# Mutating a minibinder against a Lacibacter PC4 domain protein

The target was the transcriptional coactivator p15 (PC4) C-terminal domain-containing protein from Lacibacter.

Target sequence: MSSNSFHIMVETKTKGKFRMEVEHYYSSAQVERFKIKGKNDRYILMEKRLDLKRQPWKVTKVDINTSNYQEAAMALRDMQDAIDSYLNQKGNKKEP

Starting binder: MKLSPREIFRRRRRAFLRILRNPKAFKSEEAKQEAVAELLNFELYYMREFGRELFEGDEEEEQ

Nothing here was measured: all structures and binding effects were computational predictions.

## 1. L17A and E49Y

In the starting binder, the first parent, L17 on helix 1 lay against target Y69, and E49 on helix 2 hydrogen-bonded to target Q55. In predicted binding, L17A with E49Y was a step backward. The variant could not be placed reliably, so the loss could not be traced to either mutation.

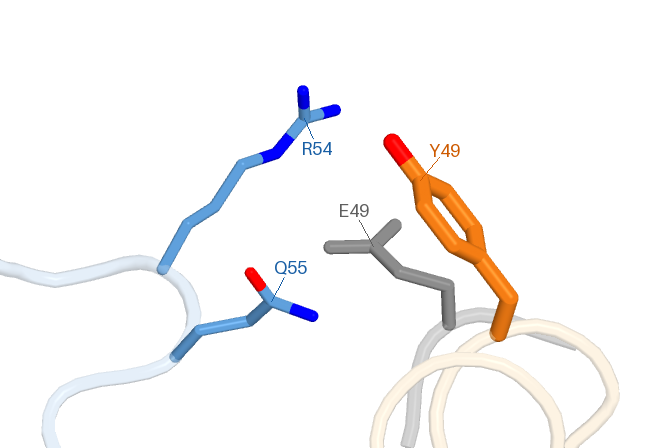
E49Y near target R54 and Q55, with the old side chain gray, the new one orange and target residues blue. Dashes in these pictures mark polar contacts in a single prediction; only those that persist from model to model count as bonds in the text.

## 2. E43S

E43, on helix 2, rested on target A73. Carrying E43S, the binder was expected to attach about as firmly, and the parent stayed. Serine only grazed A73, suggesting that the glutamate contributed little. Elsewhere, binder Q33 gained a hydrogen bond to target D63, and binder L40 left target Y69.

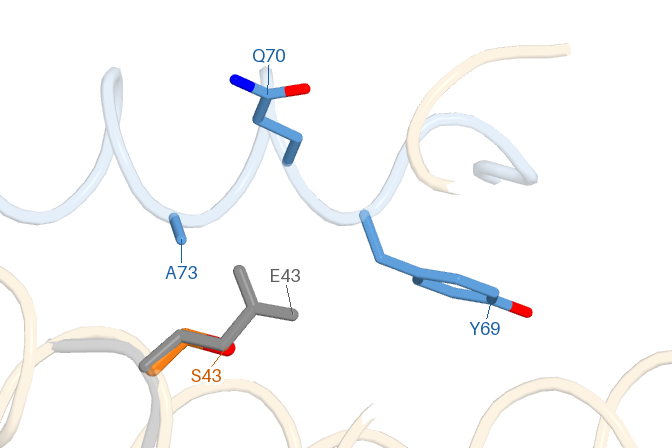
E43S with target Y69, Q70 and A73.

## 3. N41W and E49Y

N41 touched a target strand at V59 and hydrogen-bonded to its backbone, while E49 held target Q55. By the model's reckoning, the N41W/E49Y variant was a far weaker binder. Its placement was uncertain, but bulky rings may have been poor substitutes for these polar groups.

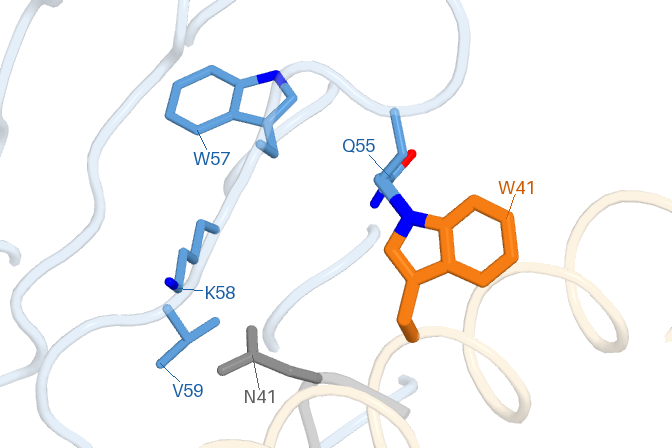
N41W with target Q55, W57, K58 and V59.

## 4. N41S and E49D

N41S and E49D shortened the same side chains, the partners of target V59 and Q55. The pair was a predicted setback, again without a dependable binding geometry. Both replacements were polar, so reach may have mattered as well as chemistry.

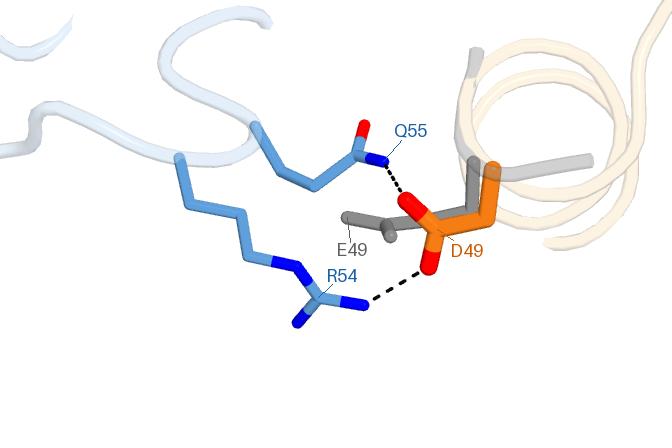
E49D near target R54 and Q55.

## 5. L39I

L39, on helix 2, leaned on target Y69. With L39I, the binder was predicted to hold less firmly. Isoleucine still met Y69, so the contacts offered no explanation.

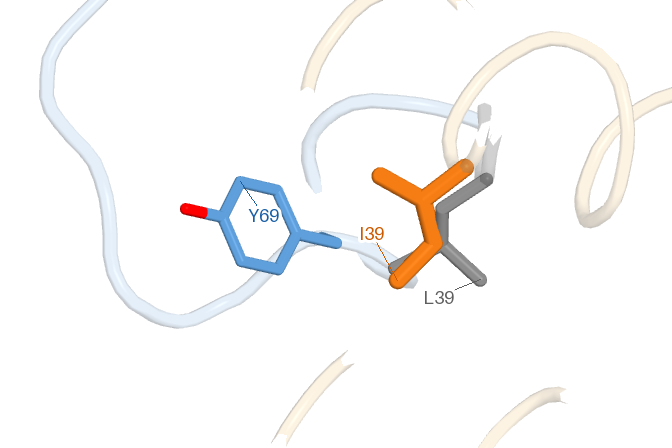
L39I beside target Y69.

## 6. L44F

L44 sat against L76 and R77 on the target helix. The L44F variant was computed to bind far more weakly than the parent. No trustworthy arrangement emerged; the rigid ring was probably a poor fit for the space leucine had occupied.

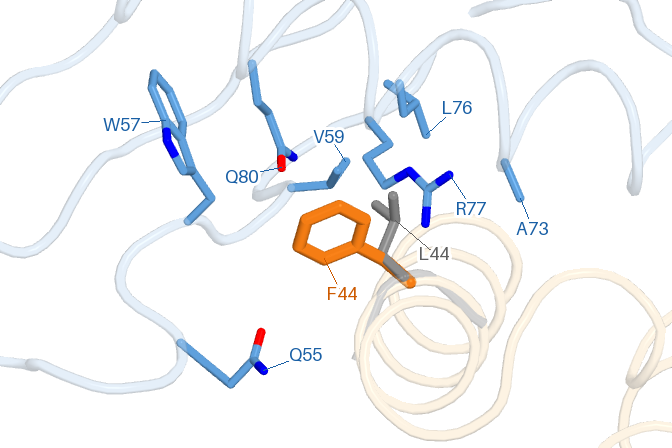
L44F among target residues including A73, L76, R77 and Q80.

## 7. F55Y and D58L

F55, in a binder loop, covered target Q70 and M74; D58, on helix 3, had no lasting target contact. In predicted binding, F55Y with D58L was an improvement, and this variant became the parent. Tyrosine kept the same partners, and L58 stayed off the interface. The contacts did not account for the gain or show which mutation supplied it.

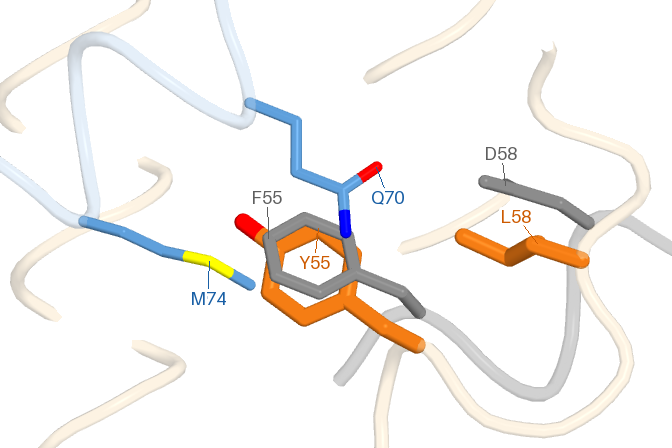
F55Y and D58L, with target Q70 and M74.

## 8. E43R

E43 still lay on target A73. Carrying E43R, the binder was expected to attach less firmly. Yet arginine reached target Y69, Q70 and A73 and hydrogen-bonded to Q70. Confining a long, charged side chain there may have cost more than those contacts returned.

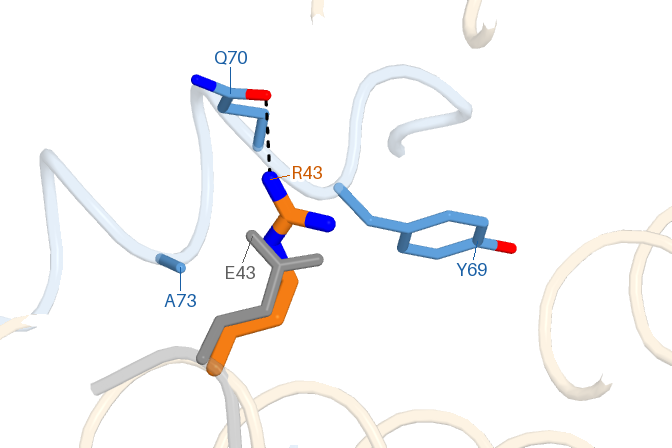
E43R with target Y69, Q70 and A73.

## 9. Q33Y

Q33, on helix 2, only brushed the target loop at V62, D63 and I64. The Q33Y variant was modelled as about as good a binder as the parent, and was not kept. Tyrosine skimmed target R42, V62 and D63, apparently finding no snug site for its ring.

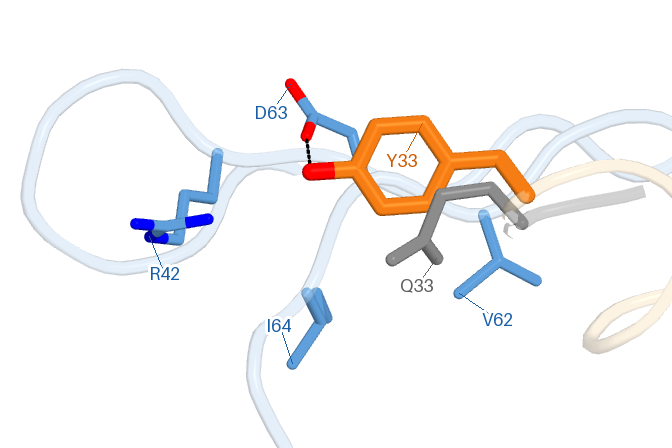
Q33Y near target R42, V62, D63 and I64.

## 10. V36I and R52Y

V36, on helix 2, touched target V62 and Y69, while the binder's loop residue R52 sat near the like charge of target R77. V36I with R52Y was a predicted step forward and became the new parent. I36 also reached target I64, and Y52 settled on target M74. Binder Q33 gained a hydrogen bond to the I64 backbone, although L40 lost V62 and Y55 lost M74. Fuller hydrophobic packing, relief of repulsion, or both could have helped.

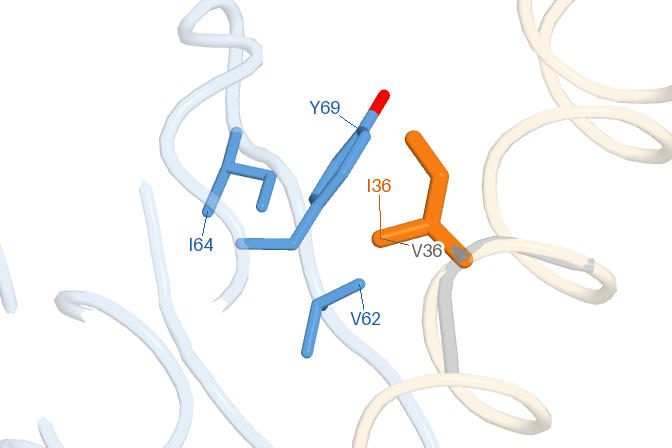
V36I with target V62, I64 and Y69.

## 11. E43M and Y55F

In this parent, E43 made only glancing contact with target Y69, Q70 and A73, and Y55 lay on Q70. With E43M and Y55F, the predicted hold was looser. Methionine pressed against the residues glutamate had grazed, and F55 hydrogen-bonded to Q70 through its backbone. Either added bulk at 43 or the missing hydroxyl at 55 may have hurt.

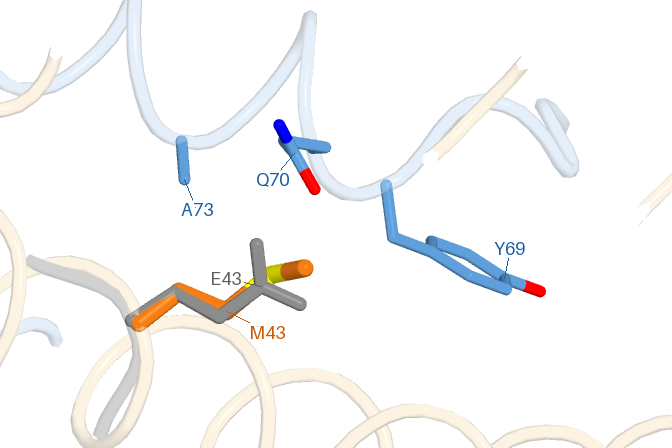
E43M with target Y69, Q70 and A73.

## 12. Y52Q and Y55M

The binder's Y52 and Y55 rested on target M74 and Q70, respectively. By the model's reckoning, the Y52Q/Y55M variant was a weaker binder. Q52 scarcely reached target M74 and R77, while M55 kept Q70 and added a backbone hydrogen bond to it. Flexible chains perhaps covered this surface less well than flat rings.

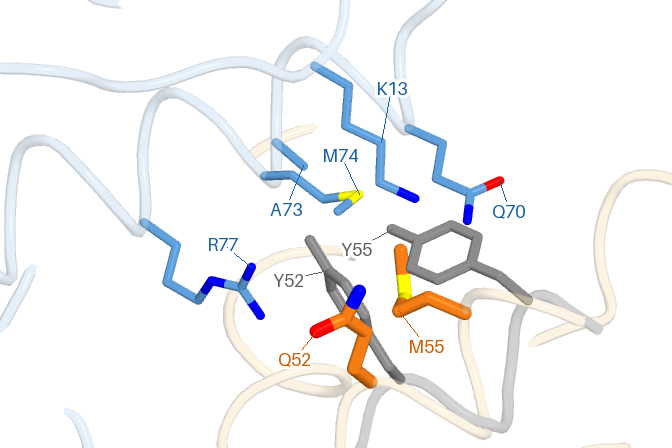
Y55M and Y52Q near target Q70, A73, M74 and R77.

## 13. M47F

M47, on helix 2, spanned target A73 and M74. In computed binding, M47F was a step backward. The ring met M74 and R77 but gave up A73, while binder Y55 regained M74. Methionine's flexibility probably let it follow the target helix more closely.

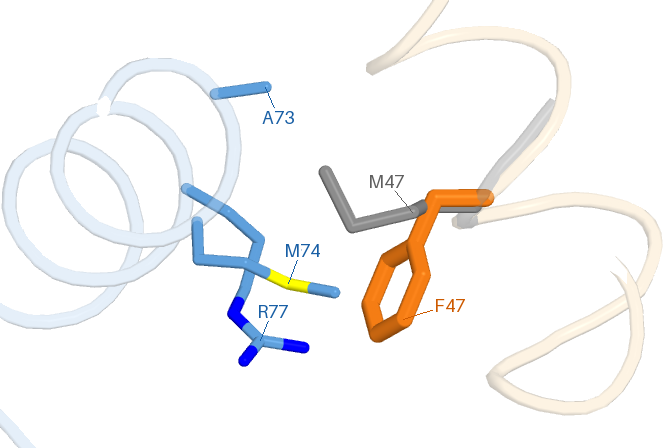
M47F with target A73, M74 and R77.

## 14. I36M and L44D

I36 contacted target V62, I64 and Y69, and L44 contacted target L76 and R77. Carrying I36M and L44D, the binder was expected to attach far less firmly. M36 kept the same partners, but D44 retained only L76, and neighboring contacts shifted. A carboxylate against a hydrophobic side chain seemed the likelier cause, though neither mutation was tried alone.

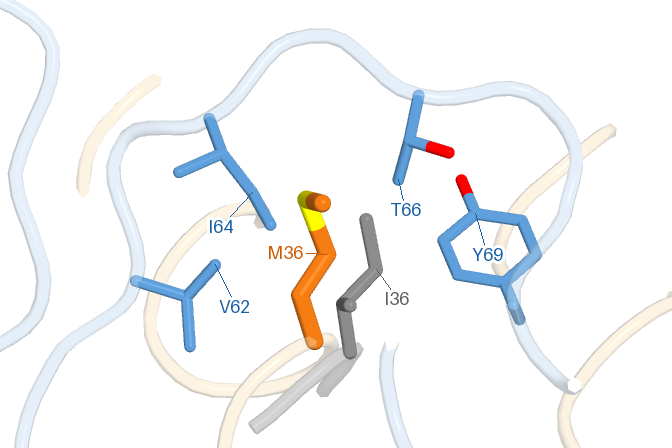
I36M with target V62, I64, T66 and Y69.

## 15. Y55L

Y55 lay against target Q70. The Y55L variant was predicted to be a far weaker binder. Leucine still touched Q70, so the contacts did little to explain so large a drop. An aromatic face may have suited the glutamine better, or helped shape the binder's loop.

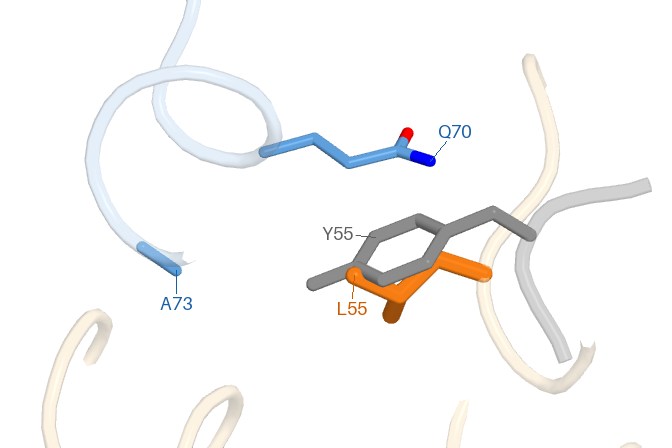
Y55L with target Q70 and A73.

## 16. L44Y and Y55F

L44 abutted target L76 and R77, and Y55 abutted target Q70. In predicted binding, L44Y with Y55F was a large step backward, and the complex could not be modelled with confidence. The earlier L44F result suggested that the ring at 44 was at fault, though Y55F may have contributed.

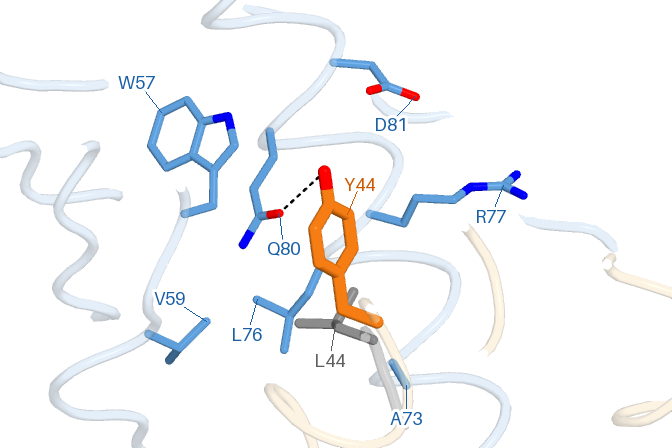
L44Y among target residues including A73, L76, R77 and Q80.

## 17. L39N and L44F

L39 bordered target Y69, and L44 bordered target L76 and R77. With L39N and L44F, the predicted attachment was far weaker. N39 stayed on Y69, while F44 met target W57, L76 and Q80. Binder helix 1 gained contacts with Y69 and Q70, but binder M47 lost A73, and the hydrogen bonds from binder Y45 to Q55 and R48 to Q80 disappeared. The ring may have levered helix 2 out of position, with any cost of N39 unresolved.

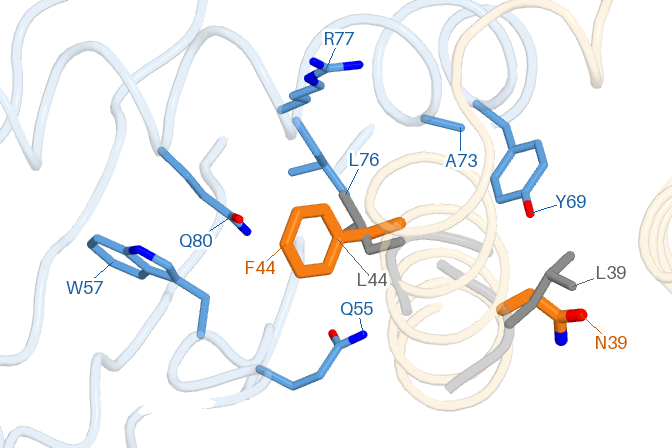
L44F and L39N with target W57, Y69, L76 and Q80.

## 18. L44I

L44 again started against target L76 and R77. By the model's reckoning, the L44I variant was a stronger binder, and it became the parent. Isoleucine kept both partners and added target A73, though binder I36 lost target I64. Branching nearer the backbone probably improved the hydrophobic fit without adding volume.

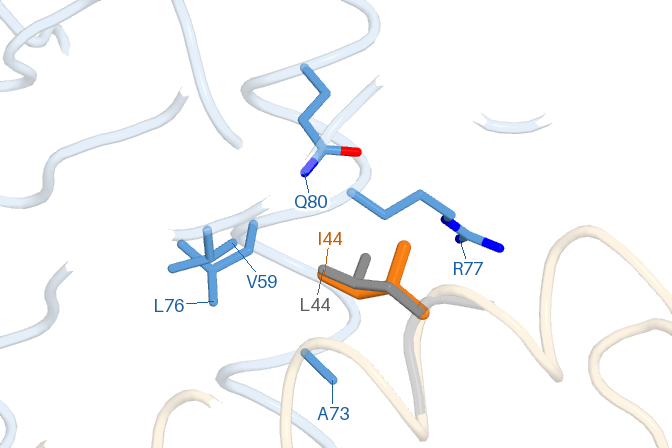
L44I with target V59, A73, L76, R77 and Q80.

## 19. E43W and Y55N

E43 touched target A73, and Y55 touched target Q70. E43W with Y55N was a large predicted loss. Tryptophan spread across target Y69, Q70 and A73, while asparagine hardly reached Q70. Either mutation could have been responsible, since both bulk at 43 and ring removal at 55 had accompanied earlier losses.

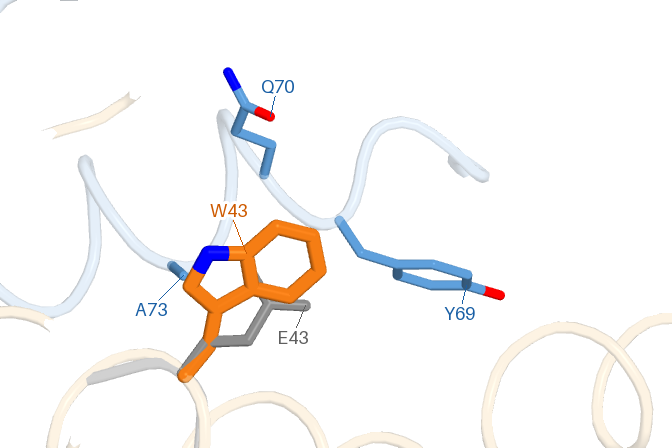
E43W with target Y69, Q70 and A73.

## The resulting design

Variant 18 was the best overall, carrying V36I, L44I, R52Y, F55Y and D58L. It was predicted to bind far better than the starting design, with a confidently modelled interface.

Final binder: MKLSPREIFRRRRRAFLRILRNPKAFKSEEAKQEAIAELLNFEIYYMREFGYELYEGLEEEEQ

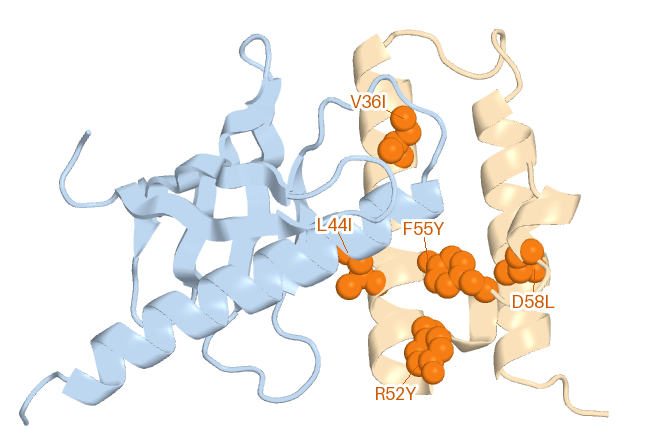
The whole final complex, with the target pale blue, the binder pale orange and side chains that differ from the start as orange spheres.

## What the target wanted

The predictions favored a closely fitted, mostly aliphatic face on binder helix 2. Binder I36, L39 and L40 gathered around target Y69, joined by L17 and L20 from helix 1, while L40, I44 and M47 lined the target helix from A72 to R77. Shape mattered: the model preferred isoleucine at 44, leucine at 39 and methionine at 47.

Polar contacts flanked this core. Binder Q33 and N41 hydrogen-bonded to the target backbone at I64 and V59. Binder R48 bonded to target Q80 and formed a salt bridge with D81, and binder E49 did likewise with Q55 and R54. Position 33 tolerated tyrosine, whereas every variant altering N41 or E49 fared worse, though always as a double mutant.

In the binder's loop, the predictions favored an aromatic residue at 55 against target Q70. The tyrosines at 52 and 55 each arrived with another mutation, so their individual benefits remained uncertain. The computed results argued against rings at 44 or 47, probably against a charge at 44, and against enlarging 43, where extra contacts never came with better predicted binding.